# Side-chain chemistry of a minibinder against an Alteromonas STAS/SEC14 domain

The chosen site on this STAS/SEC14 domain-containing protein from Alteromonas posed a mixed chemical problem: nonpolar side chains, which are best kept from water, lay beside an aspartate-rich loop, whose charges need water or polar partners. An 82-residue helical minibinder had to accommodate both. All structures came from modelling, and all effects on binding were predicted from those models rather than measured.

Target sequence: MLFARLKGTWNKEAAVSFAQRFKAQAAPLVERPWGHVVYLDDWDLCSPDMFPVIESLVEWCIDNNLKRAAQIYTPSAMKRQFLDRMVVEEMGDFTRACFDCEEAALAWLESELENLDHK

Starting binder: SEDEELREMLLRALEAELEYLSEVVEVLRREGGDPDDIRRFVEKYEAFLEVYRRIRAGMSYSEFAELMERDPELRRKVLRPN

Co-folded model of the target and the binder:
């Protein structure tokens, strides 16, 4: 399971740098179904040209066996709407969910990834 | 365009936030809520309203992103939790 914390205002360069590091950290996981957790309360969105970079990263992850993504943030119409644009809700066996606390997110991920192992 | 699509998304999100904050403040005032909480939610509402007015007047998403970069206090009120 891979954990990430996004912080601050992002431009294209920040998104490219994050994507490269994220892929490197995910590399040991991609041979089997995996999940990830992302913390977004300190993330301030920003530059419009970062969105395609994140969208490409999401596509790469799904193509490389990411099955479950848990997004953790305090409820916000701002973040919800932009995250819904950047990350598909479902694609094949992949799905994502939003949580306002870590405990619920981890419980969901553990249950979901265990269920995928039975398939 | 992508900028115009993002601007439209921002506009809808701001409308939703303004409606929510207005309801929270109304409930807190009616039920005798903590004055410090009321003040924080009113300040947040005013920040959202300022941005909303600029978007309605024609500010692009790129211009909003630049505003967030240069005004950390406004950014905190609009993009961070209470």
């Amino acid at each position: 399971m891979l954990f990430a914390r996004l912080k601050g205002t992002w431009n294209k360069e920040a998104a490219v740098s994050f994507a490269q590091r994220f892929k490197a950290q995910a590399a040991p996981l991609v041979e089997r179904p995996w999940g990830h957790v992302v913390y977004l309360d300190d993330w301030d969105l920003c530059s419009p040209d970062m969105f395609p970079v994140i969208e490409s990263l999401v596509e790469w992850c799904i193509d490389n066996n990411l099955k479950r993504a848990a997004q953790i943030y305090t409820p916000s119409a701002m973040k919800r709407q932009f995250l819904d644009r950047m990350v598909v809700e479902e694609m094949g066996d992949f799905t994502r969910a939003c949580f306002d606390c870590e405990e619920a997110a981890l419980a969901w991920l553990e249950s979901e990834l265990e269920n995928l192992d039975h398939k | 365009s992508e900028d115009e699509e993002l601007r439209e998304m921002l506009l809808r999100a701001l409308e939703a936030e303004l409606e929510y904050l207005s309801e929270v403040v109304e409930v807190l005032r009616r039920e005798g809520g903590d004055p410090d909480d009321i003040r924080r939610f009113v300040e947040k509402y005013e920040a959202f309203l300022e941005v909303y007015r600029r978007i309605r007047a024609g500010m692009s998403y790129s211009e909003f992103a630049e505003l967030m970069e240069r005004d950390p206090e406004l950014r905190r009120k609009v993009l961070r939790p209470n």

Each variant was made from, and compared with, the best design so far, termed the template. Mutations always refer to the binder.

## L14→F and F64→K

What L14→F and F64→K did to predicted binding was weaken it greatly. L14 in the binder's first helix had packed against target M78, which F64 in the third helix only grazed. The variant had no reliable pose. Added bulk or a new charge near the methionine could have been responsible, but the two were not separated.

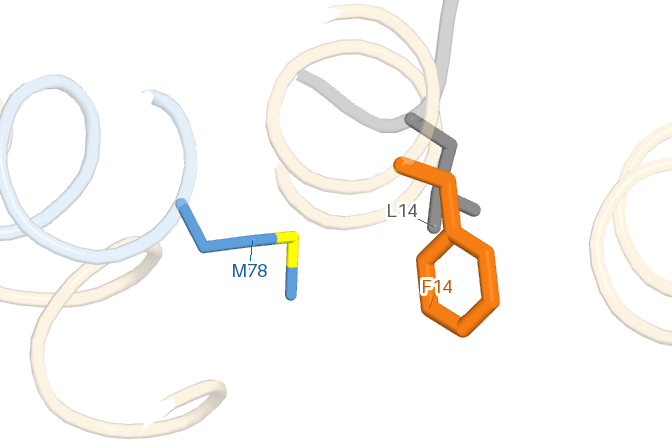
L14→F beside target M78, overlaid on the template's pose, with the old side chain gray, the new one orange and target residues blue. Dashes in these pictures mark polar contacts in a single prediction; the text counts only contacts that most of the models share.

## S62→K and V78→L

With S62→K and V78→L, the binder was expected to bind about as tightly as before. In the fourth helix, the longer leucine packed against target M78, which valine had hardly reached, while K62 found no lasting partner. Binder E17 lost its hydrogen bond to the M78 backbone, so gains and losses may have cancelled. The template was retained.

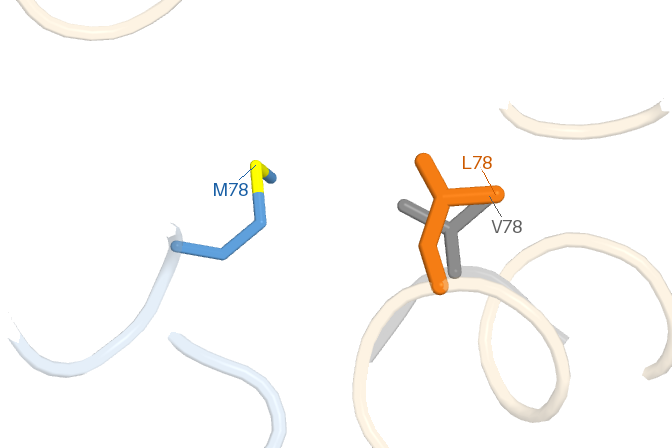
V78→L beside target M78.

## R80→L

Following R80→L, the binder was predicted to bind more weakly. R80, in the binder's terminal loop, had formed salt bridges with target D42 and D44 and a hydrogen bond to the D42 backbone. Leucine's side chain can do neither, which probably explained the lack of a dependable pose.

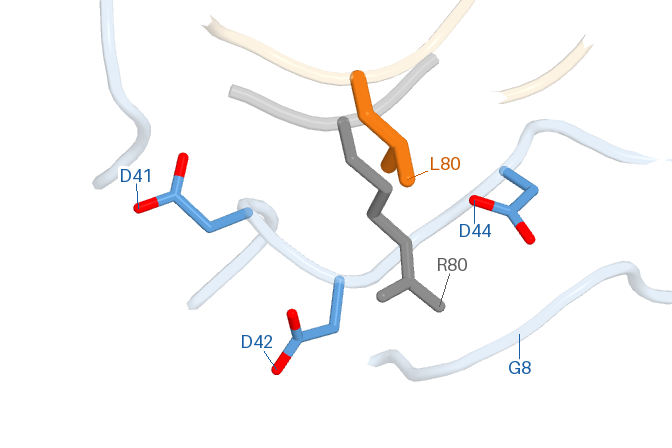
R80→L near target G8, D41, D42 and D44.

## E17→Y

Once the binder acquired E17→Y, the complex was predicted to be far less stable. The first-helix glutamate had hydrogen-bonded to the backbone of target A77 and M78. A carboxylate suits exposed backbone amides, and the bulky tyrosine presumably could not reproduce that geometry. No convincing pose emerged.

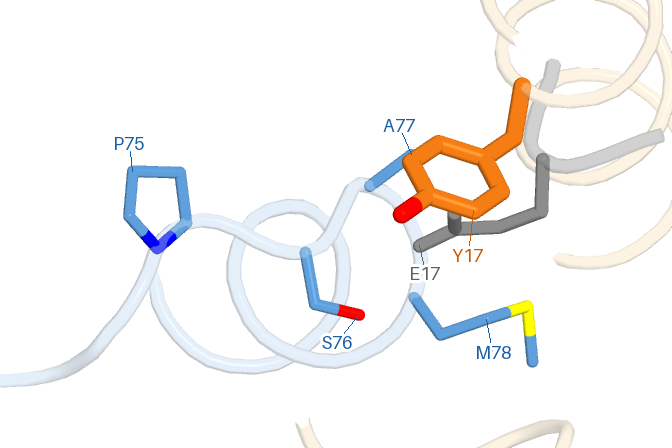
E17→Y near target S76, A77 and M78.

## F48→H

What F48→H did to predicted binding was leave it essentially unchanged. Both rings only brushed target M78 from the binder's second helix, suggesting a peripheral position. Binder E17 again lost its bond to the M78 backbone, and the mutation was not kept.

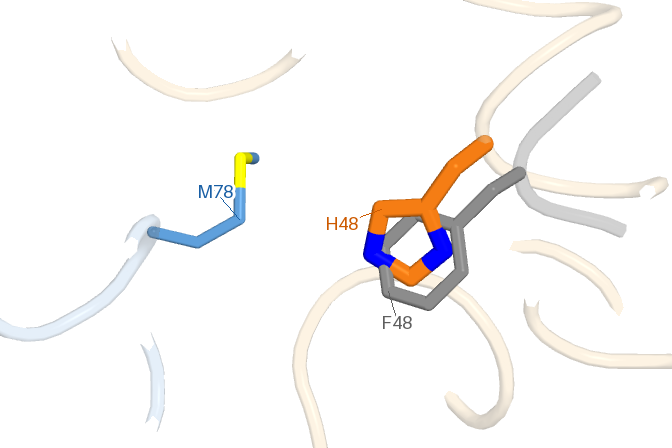
F48→H beside target M78.

## L10→Y

With L10→Y, the binder was expected to bind much less tightly. L10 had rested on target M78 from the first helix, and the variant could not be placed with confidence. A rigid ring with a polar tip probably fitted this nonpolar space poorly.

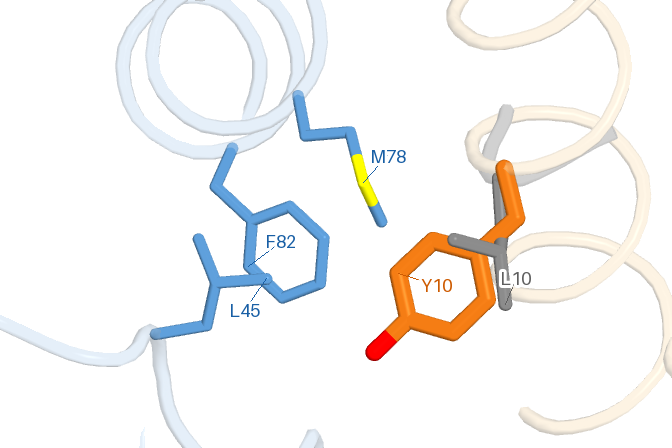
L10→Y among target L45, M78 and F82.

## A13→F

Following A13→F, predicted binding was far weaker. One helical turn beyond L10, the alanine had already reached target M78 with only a methyl group. A phenyl ring likely forced the helix away, consistent with the absence of a reliable pose.

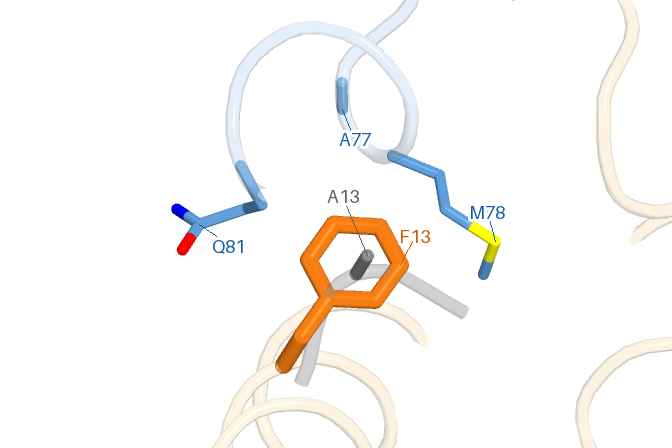
A13→F near target A77, M78 and Q81.

## M9→L and A65→V

With M9→L and A65→V in place, the modelled complex was about as stable as before. L9 preserved the first helix's packing on target Q81, F82 and R85, although a backbone hydrogen bond to Q81 disappeared. In the third helix, V65 only skimmed target C46, against which alanine had packed. Neither mutation was carried forward.

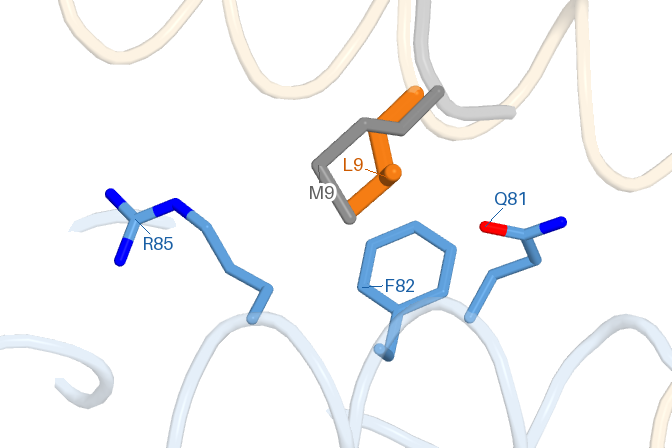
M9→L against target Q81, F82 and R85.

## L79→A

What L79→A did to computed binding was weaken it sharply. The fourth-helix leucine had packed on target D44 and made a backbone hydrogen bond to target K79. The variant had no dependable pose. Since alanine has the same backbone, lost side-chain packing was the likelier cause.

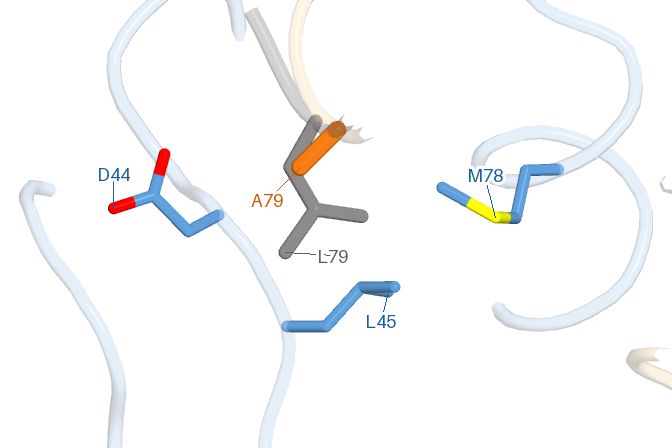
L79→A near target D44, L45 and M78.

## Y61→F

With Y61→F, the binder was expected to bind far less tightly. From the third helix, Y61 had packed on target P48, F51 and F82 while hydrogen-bonding to the C46 backbone. Removing only the hydroxyl left no convincing pose, suggesting that this bond held the ring in place.

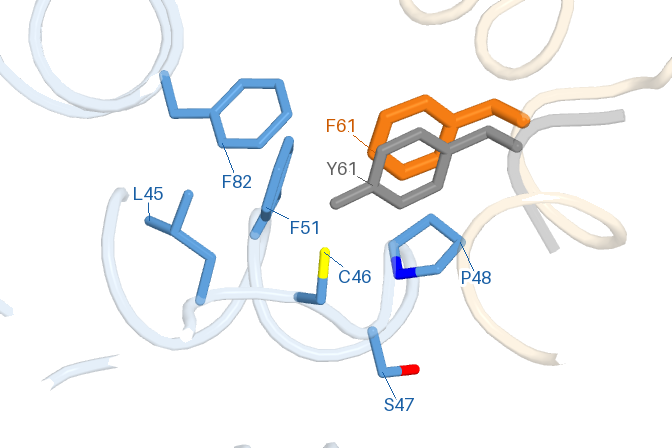
Y61→F among target C46, P48, F51 and F82.

## L6→S

Following L6→S, the binder was predicted to bind more weakly. The first-helix leucine had covered target P48, F51, F82 and R85, whereas serine reached only P48 and F82. Binder E2 also lost its salt bridge to R85. A small polar side chain apparently left this largely hydrophobic patch underfilled.

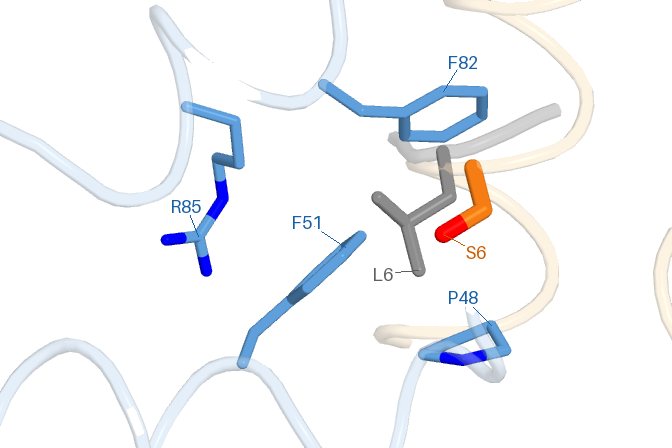
L6→S against target P48, F51, F82 and R85.

## A13→V and Y61→E

Once the binder acquired A13→V and Y61→E, the predicted complex was much less stable, and no pose could be trusted. Valine may have crowded target M78, while glutamate replaced a ring with a charge beside target F51 and F82. Their separate contributions were unknown.

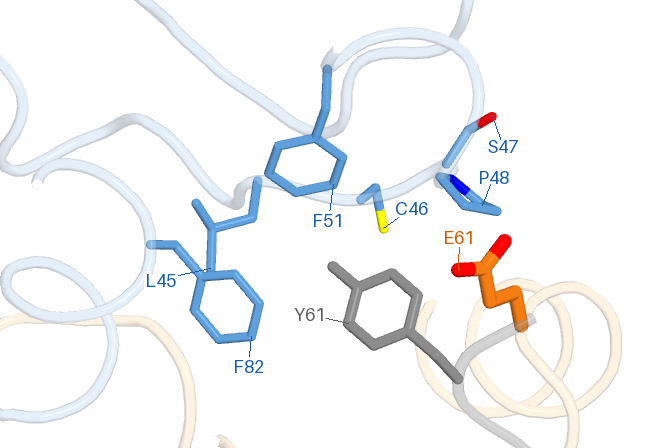
Y61→E near target C46, P48, F51 and F82, overlaid on the template's pose.

## L79→F

What L79→F did to predicted binding was strengthen it greatly. Phenylalanine kept the contact with target D44 and the backbone hydrogen bond to target K79, and added packing on target L45, M78 and K79. The ring apparently filled space that leucine had left open, matching the cost of shortening this residue to alanine. This variant became the template.

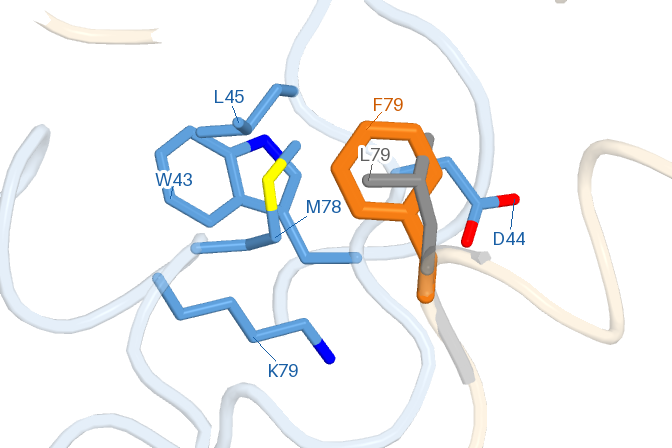
L79→F among target D44, L45, M78 and K79.

## Y61→K and P81→Y

With Y61→K and P81→Y, the binder was expected to bind much less tightly than the new template. Lysine removed the ring that lay on target P48, F51 and F82, and tyrosine replaced a loop proline that had packed on target D41 and T74. No reliable pose remained. Losing Y61 might have sufficed, so position 81 could not be judged.

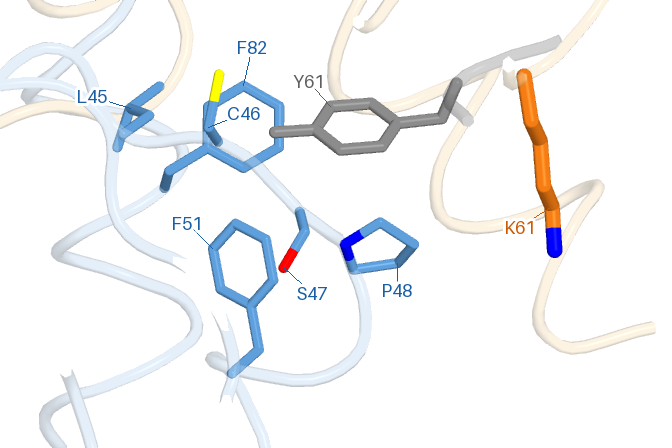
Y61→K near target C46, P48, F51 and F82, overlaid on the template's pose.

## F79→Y

Following F79→Y, predicted binding was far weaker. Tyrosine retained the packing on target D44, L45, M78 and K79 and the backbone hydrogen bond, so the contacts did not explain the loss. Burial of an unpaired hydroxyl was one possibility. F79 was retained.

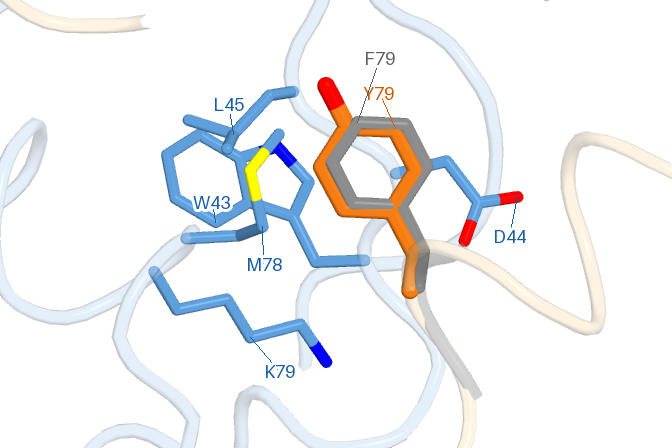
F79→Y among target D44, L45, M78 and K79.

## M9→I and A16→L

With M9→I and A16→L in the first helix, the modelled complex was far more stable. I9 packed on target Q81, F82 and R85, as methionine had. L16 packed on target A77 and Q81, where alanine had only grazed A77. The wider coverage offered a plausible explanation, but neither mutation was tested alone. Both were kept.

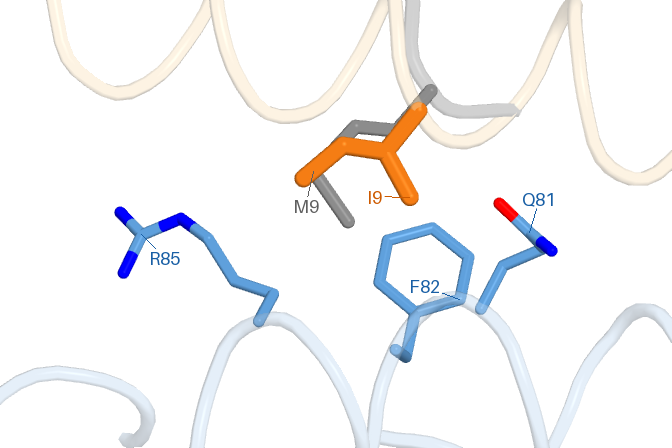
M9→I against target Q81, F82 and R85.

## The resulting design

The best design combined M9→I, A16→L and L79→F. It had a confidently modelled interface and was predicted to bind far more strongly than the starting binder.

Final binder: SEDEELREILLRALELELEYLSEVVEVLRREGGDPDDIRRFVEKYEAFLEVYRRIRAGMSYSEFAELMERDPELRRKVFRPN

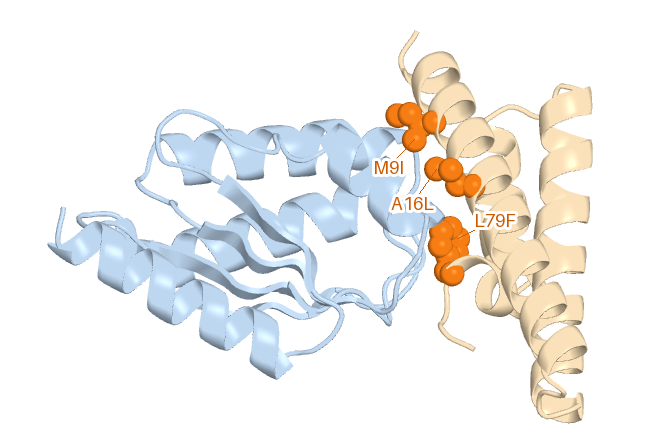
The whole final complex, with the target pale blue, the binder pale orange and side chains differing from the start as orange spheres.

## What the predictions favored

The predictions favored closely fitted aliphatic side chains along the binder's first helix: L6 over target P48, F51 and F82, L10 and a small A13 against target M78, and the I9 and L16 pair around target Q81. Binder position 79 did best with phenylalanine, large and nonpolar, reaching target L45 and M78. Position 61 called for tyrosine, combining a ring for the hydrophobic patch with a hydroxyl for the target C46 backbone.

Polar groups were favored where they had partners: binder E17 at the backbone of target A77 and M78, and binder R80 at target D42 and D44. Salt bridges from binder R75 to target D44 and binder E5 to target R85 persisted but were not tested by mutation. Binder positions 9, 48, 62, 65 and 78 tolerated the substitutions tried.

The predictions argued against aromatic bulk at binder positions 10, 13 and 17, small residues at 6 and 79, and loss of the charge at 80. Even a hydroxyl had to suit its surroundings, since removing one at position 61 and adding one at position 79 each greatly weakened predicted binding.